Biochemist: Which surface of the target does this binder cover? The target is a hemerythrin-like domain-containing protein from Betaproteobacteria, and the design is a 66-residue minibinder.

Target sequence: MIEWTPALSTGVALLDEHHKAIFQWLAELESATIDERTLFGVYAITRLKHYMREHFAAEEALMKAAGYPDLAAHMAEHAEFRAKLAELQLKSIGQDISIDTVRFLRGWLTNHISKTDMAYVPYLKS

Starting design: MAGLSKRERKKVALRRFMRRMLREFLRFLATGDEDAFFRRVFAAGEELAEVFADQPALRRALTGRV

Structural biologist: It covers a mostly helical face around the target's Tyr43, with nonpolar Leu39 and Phe40 in an adjoining loop and basic Arg47, Lys49 and Arg53 further along the helix. All structures and outcomes here are computed predictions, not measurements.

Biochemist: Call the best design so far the template. After the first step, F25M, does the binder attach better?

Structural biologist: Yes, it is predicted to attach better, and this becomes the template. In the binder's first helix, Phe25 rests against the target's Leu90 and Ile93. Methionine keeps both and adds Gln89, perhaps because a flexible nonpolar chain follows this surface more closely than a ring.

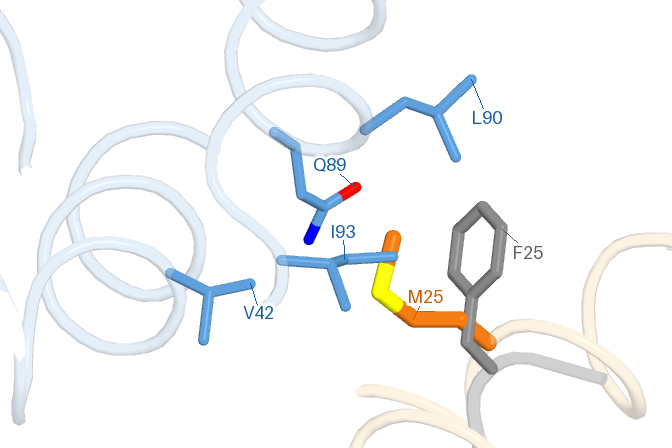
F25M is shown with the old side chain gray, the new one orange, and target residues Val42, Gln89, Leu90 and Ile93 blue. Throughout, dashed lines are the polar contacts of just the one model drawn; the text follows the consensus of the predictions, so the two can differ.

Biochemist: Would L62S likely compromise the binder's hold?

Structural biologist: Yes, severely in the prediction, so the template stays. Leu62, in the binder's third helix, lies against the target's Tyr43 and hydrogen-bonds to it through the backbone. The serine variant cannot be placed reliably. Serine has the same backbone, so the likelier loss is leucine's nonpolar bulk.

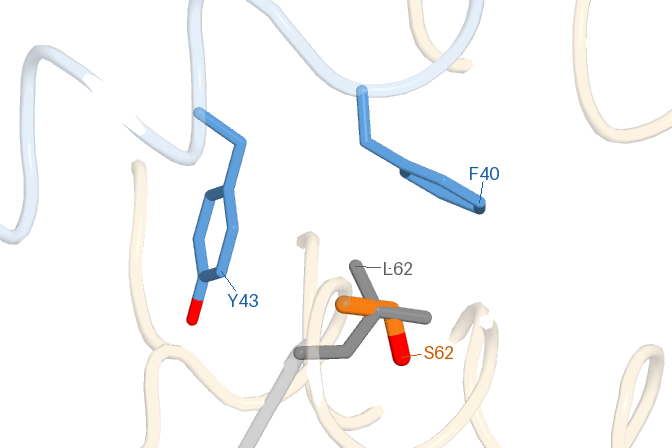
L62S is shown beside target residues Phe40 and Tyr43.

Biochemist: Would swapping the template for the E34M variant improve our hit?

Structural biologist: No, it is a large predicted setback. Glu34, in the binder's second helix, forms salt bridges with the target's Lys49 and Arg53. Uncharged methionine cannot, which may be why no dependable binding arrangement emerges.

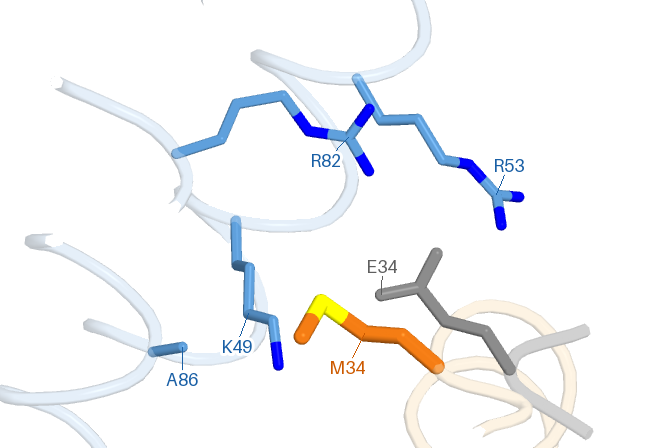
The E34M variant is laid onto the earlier pose, with target residues Lys49, Arg53, Arg82 and Ala86.

Biochemist: Do F37L and A61F together push affinity up or down?

Structural biologist: Up, as modelled, and both are carried forward. Binder position 37 touches the target's Thr46 either way. The binder's Ala61 only grazes the target, whereas Phe61 reaches from the third helix to its Trp25, Glu28, Leu29, Phe40, Tyr43 and Ala44. Covering that largely hydrophobic patch could help, but contacts also shift elsewhere, and neither replacement is tested alone.

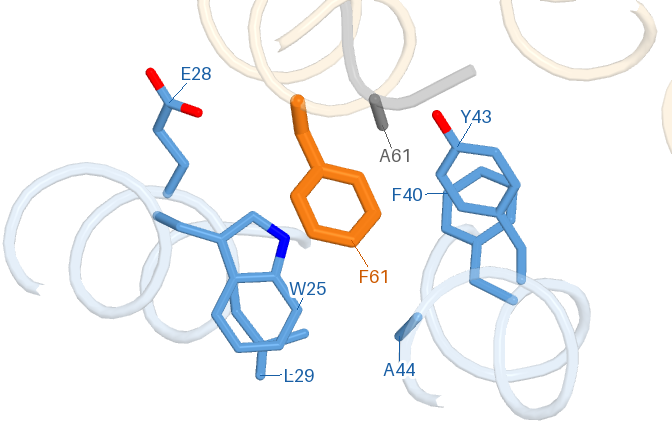
A61F is shown among target residues Trp25, Glu28, Leu29, Phe40, Tyr43 and Ala44.

Biochemist: Does E34R favor or disfavor binding?

Structural biologist: It strongly disfavors predicted binding, so the binder keeps Glu34. Arginine puts a positive charge beside the target's Lys49 and Arg53, where the salt bridges were. Taken with the methionine result, this suggests that the negative charge itself matters.

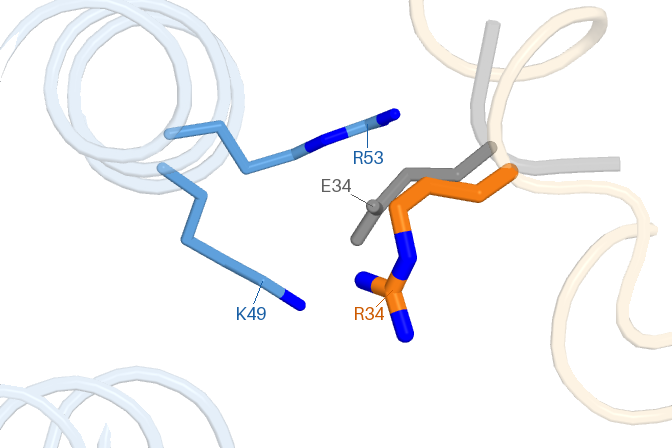
E34R is shown next to target residues Lys49 and Arg53.

Biochemist: Suppose someone swaps in R65P. Is that an upgrade?

Structural biologist: Yes, a predicted upgrade, and the new template. In the binder's closing loop, arginine and proline both merely brush the target's Arg47 and Tyr51, and proline also skims Ala21. The backbone of the binder's Leu62 gains a hydrogen bond to Arg47, although some packing is lost elsewhere. Proline may steady the loop, or removing a positive charge near Arg47 may help.

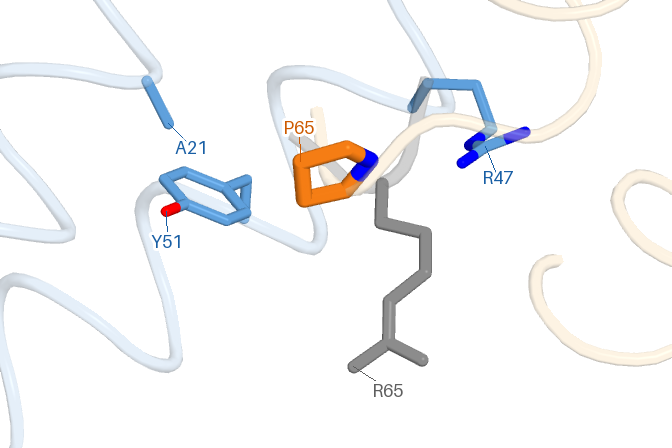
R65P is shown with target residues Ala21, Arg47 and Tyr51.

Biochemist: After F17L with L48I, does the binder attach better than before?

Structural biologist: No, it is expected to attach far less well, and neither is kept. Phe17, in the binder's first helix, leans on the target's Tyr43, while leucine there finds no lasting contact. Binder position 48, in the second helix, newly reaches Tyr43 as isoleucine. Losing the ring may be the cost, but the two effects cannot be separated.

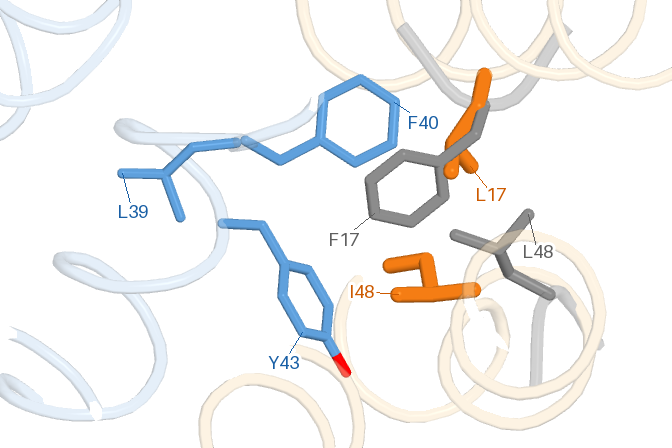
F17L and L48I are shown with target residues Leu39, Phe40 and Tyr43.

Biochemist: Is F38Y likely to compromise the hold?

Structural biologist: Unlikely; the modelled hold stays about the same, and the template is unchanged. From the binder's second helix, Phe38 meets the target's Thr46, Lys49, His50 and Arg53. Tyrosine retains all but Lys49, so the ring seems to do the work, with the hydroxyl tolerated.

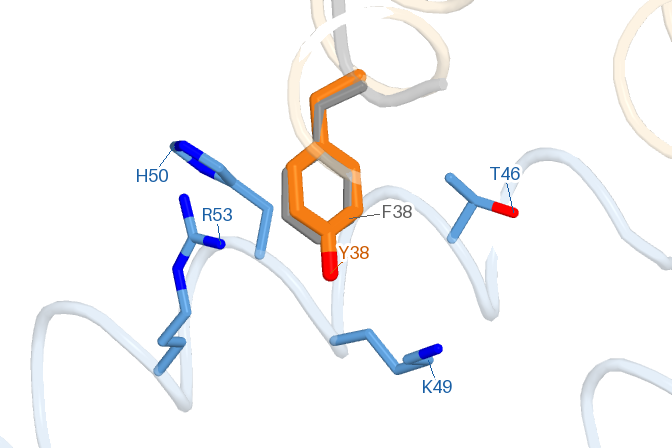
F38Y is shown against target residues Thr46, Lys49, His50 and Arg53.

Biochemist: Would taking the F17T variant improve our hit?

Structural biologist: No, the prediction is a major setback. Like leucine, threonine at binder position 17 loses the contact with the target's Tyr43. This replacement comes alone, so it is firmer evidence that the large ring is needed to reach that tyrosine.

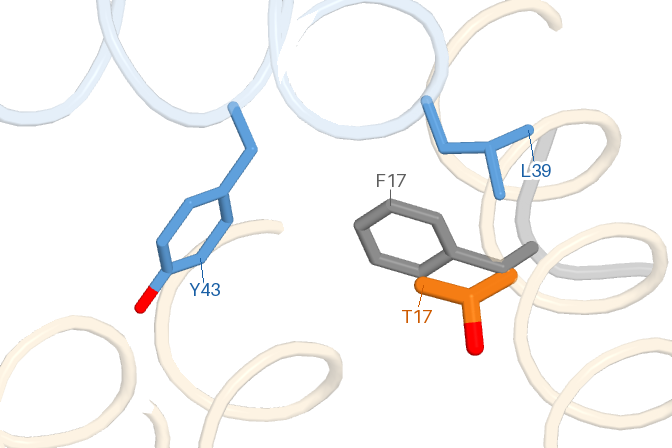
F17T is shown near target residues Leu39 and Tyr43.

Biochemist: Which way do F17Y and L62A together push affinity?

Structural biologist: Far down, by prediction, so both are dropped. The binder's Tyr17 trades packing against the target's Tyr43 for a hydrogen bond to its backbone. The binder's Ala62 touches target residues Phe40 and Tyr43, but lacks the backbone hydrogen bonds that Leu62 makes to Tyr43 and Arg47. Shrinking position 62 echoes the serine step, though either replacement could be responsible.

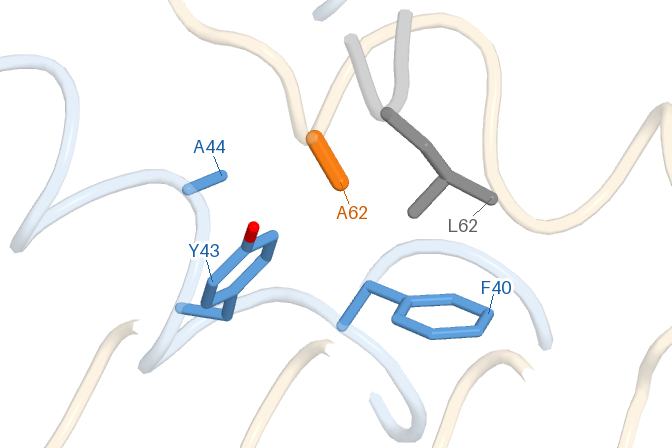
L62A is shown with target residues Phe40, Tyr43 and Ala44.

Biochemist: Comment on whether V66I favors or disfavors binding.

Structural biologist: It does neither in the prediction, so valine stays. At the binder's tip, Val66 sits against the target's Ala21, Trp25, Leu48 and Tyr51. Isoleucine adds Ile22, but valine apparently covers enough of this nonpolar patch already.

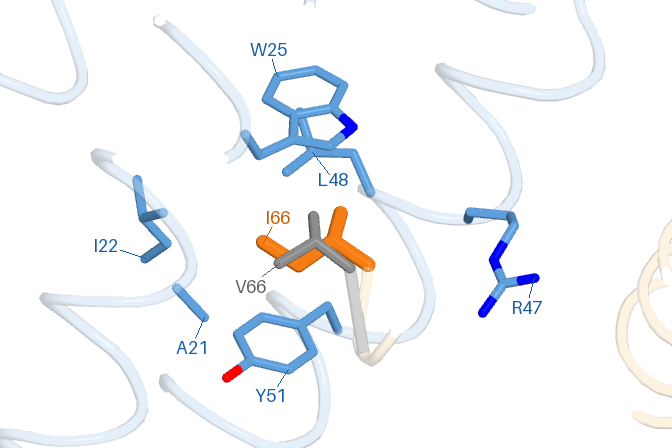
V66I is shown among target residues Ala21, Ile22, Trp25, Arg47, Leu48 and Tyr51.

Biochemist: Suppose M18L goes in. Would that be an upgrade?

Structural biologist: No, more of a wash as computed, and it is not kept. Met18, in the binder's first helix, has no consistent target contact in this template. Leucine reaches the target's Thr38, a contact that seems to add little.

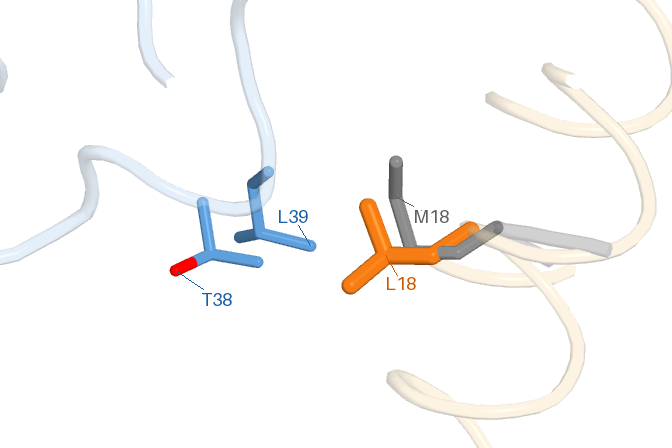
M18L is shown beside target residues Thr38 and Leu39.

Biochemist: With L29V and P65W, does the binder attach better?

Structural biologist: No, predicted attachment is much weaker, and the template stands. Shortening Leu29 in the binder's first helix nearly removes its contact with the target's Leu90. Unlike proline, the binder's Trp65 presses against target residues Trp25, Arg47, Leu48 and Tyr51. However, the binder's Gly64 loses its hydrogen bond to Arg47, and its Val66 leaves the target's Ala21 and Trp25. Tryptophan may displace its neighbors, although L29V could share the blame.

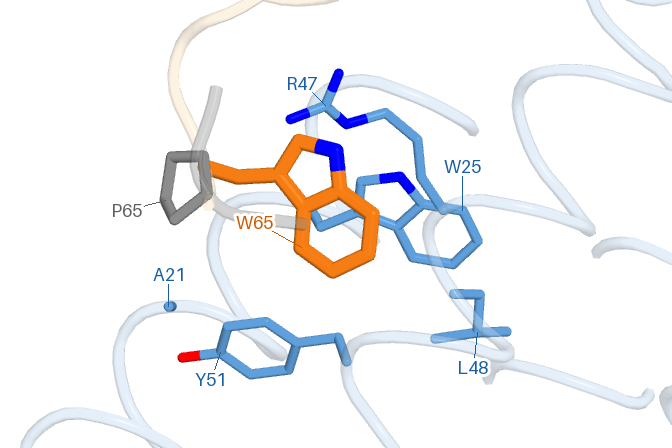
P65W is shown with target residues Ala21, Trp25, Arg47, Leu48 and Tyr51.

Biochemist: Would F42K compromise the hold on the target?

Structural biologist: Unlikely; the hold is predicted to tighten, and this becomes the template. Phe42, in the binder's second helix, contacts the target's Arg47 and His50, while lysine keeps only Arg47. Elsewhere, the binder's Leu14 and Phe52 gain the target's Ile34, and its Phe38 shifts from target residues Thr46 and Lys49 to Arg47. The binder may settle differently, but the local contacts do not explain the gain, especially with lysine beside another positive charge.

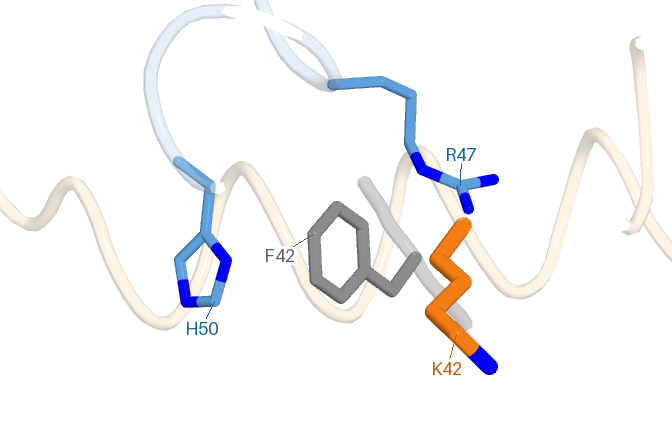
F42K is shown next to target residues Arg47 and His50.

Biochemist: Would exchanging the template for the variant with G45K and R60Y improve our hit?

Structural biologist: No, it is a severe computed setback. Gly45, in the binder's second helix, just skims the target's Tyr43, and Arg60, in the third, forms a salt bridge with the target's Glu28. Lysine might crowd the interface, and tyrosine lacks the charge for that bridge. The variant has no trustworthy placement, so both ideas remain inferences.

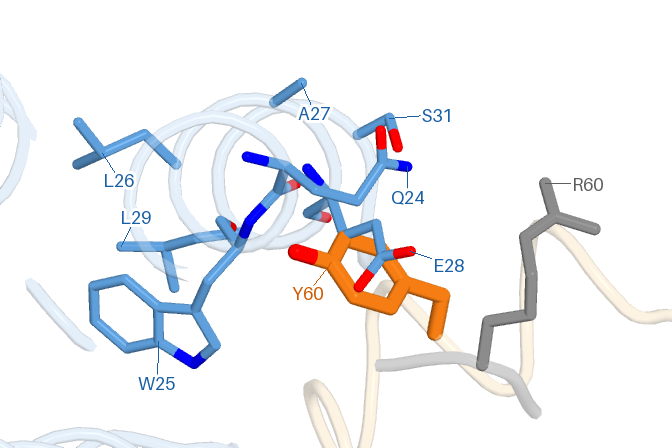
R60Y is shown with the variant laid onto the earlier pose, near target residues including Trp25, Glu28 and Leu29.

Biochemist: In your opinion, do F38D and G64K move affinity up or down?

Structural biologist: Sharply down, as modelled, so neither is kept. The binder's Asp38 still touches the target's His50 and swaps ring packing on Arg47 for a salt bridge. In the binder's loop, Lys64 loses glycine's backbone hydrogen bond to Arg47, and contacts with the target's Ile34 disappear elsewhere. The new charge pair apparently cannot offset losing the ring, glycine's backbone freedom, or both.

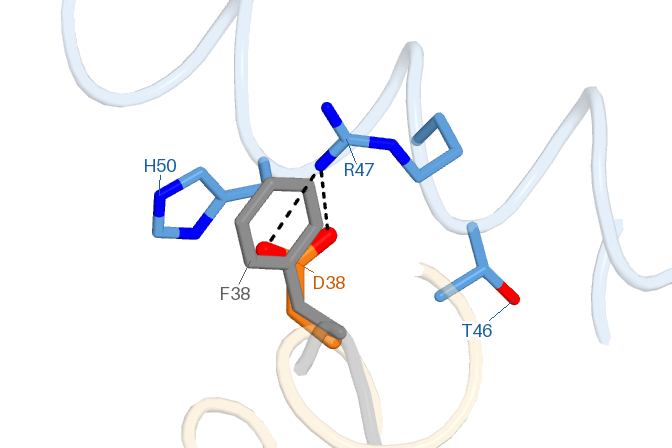
F38D is shown with target residues Thr46, Arg47 and His50.

Biochemist: Which design ranks highest overall?

Structural biologist: The one carrying F25M, F37L, F42K, A61F and R65P. It is predicted to bind far better than the start, with a confidently modelled interface.

Final design: MAGLSKRERKKVALRRFMRRMLREMLRFLATGDEDALFRRVKAAGEELAEVFADQPALRRFLTGPV

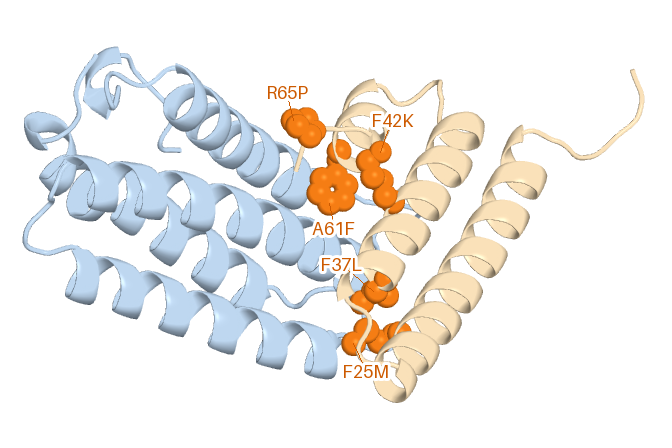
The whole final complex is shown with the target pale blue, the binder pale orange, and side chains that differ from the start as orange spheres.

Biochemist: So what does this target want from a binder?

Structural biologist: The predictions favor nonpolar cover for the target's Tyr43, especially from phenylalanine at binder position 17 and leucine at 62. They also favor an acidic residue at 34, facing the target's Lys49 and Arg53. Flexible methionine suits binder position 25, either tested ring serves at 38, and lysine outranks phenylalanine at 42. Phenylalanine at 61, tested only alongside leucine at 37, covers the target's patch around Trp25 and Phe40.

In the binder's loop, they favor proline at 65 and valine or isoleucine at 66, with the backbone at 62 and 64 hydrogen-bonded to the target's Arg47. They argue against shrinking 17 or 62 and against removing or reversing the charge at 34. Less certainly, since the replacements come in pairs, they discourage bulk at 45, 64 or 65 and losing the binder's Arg60 salt bridge.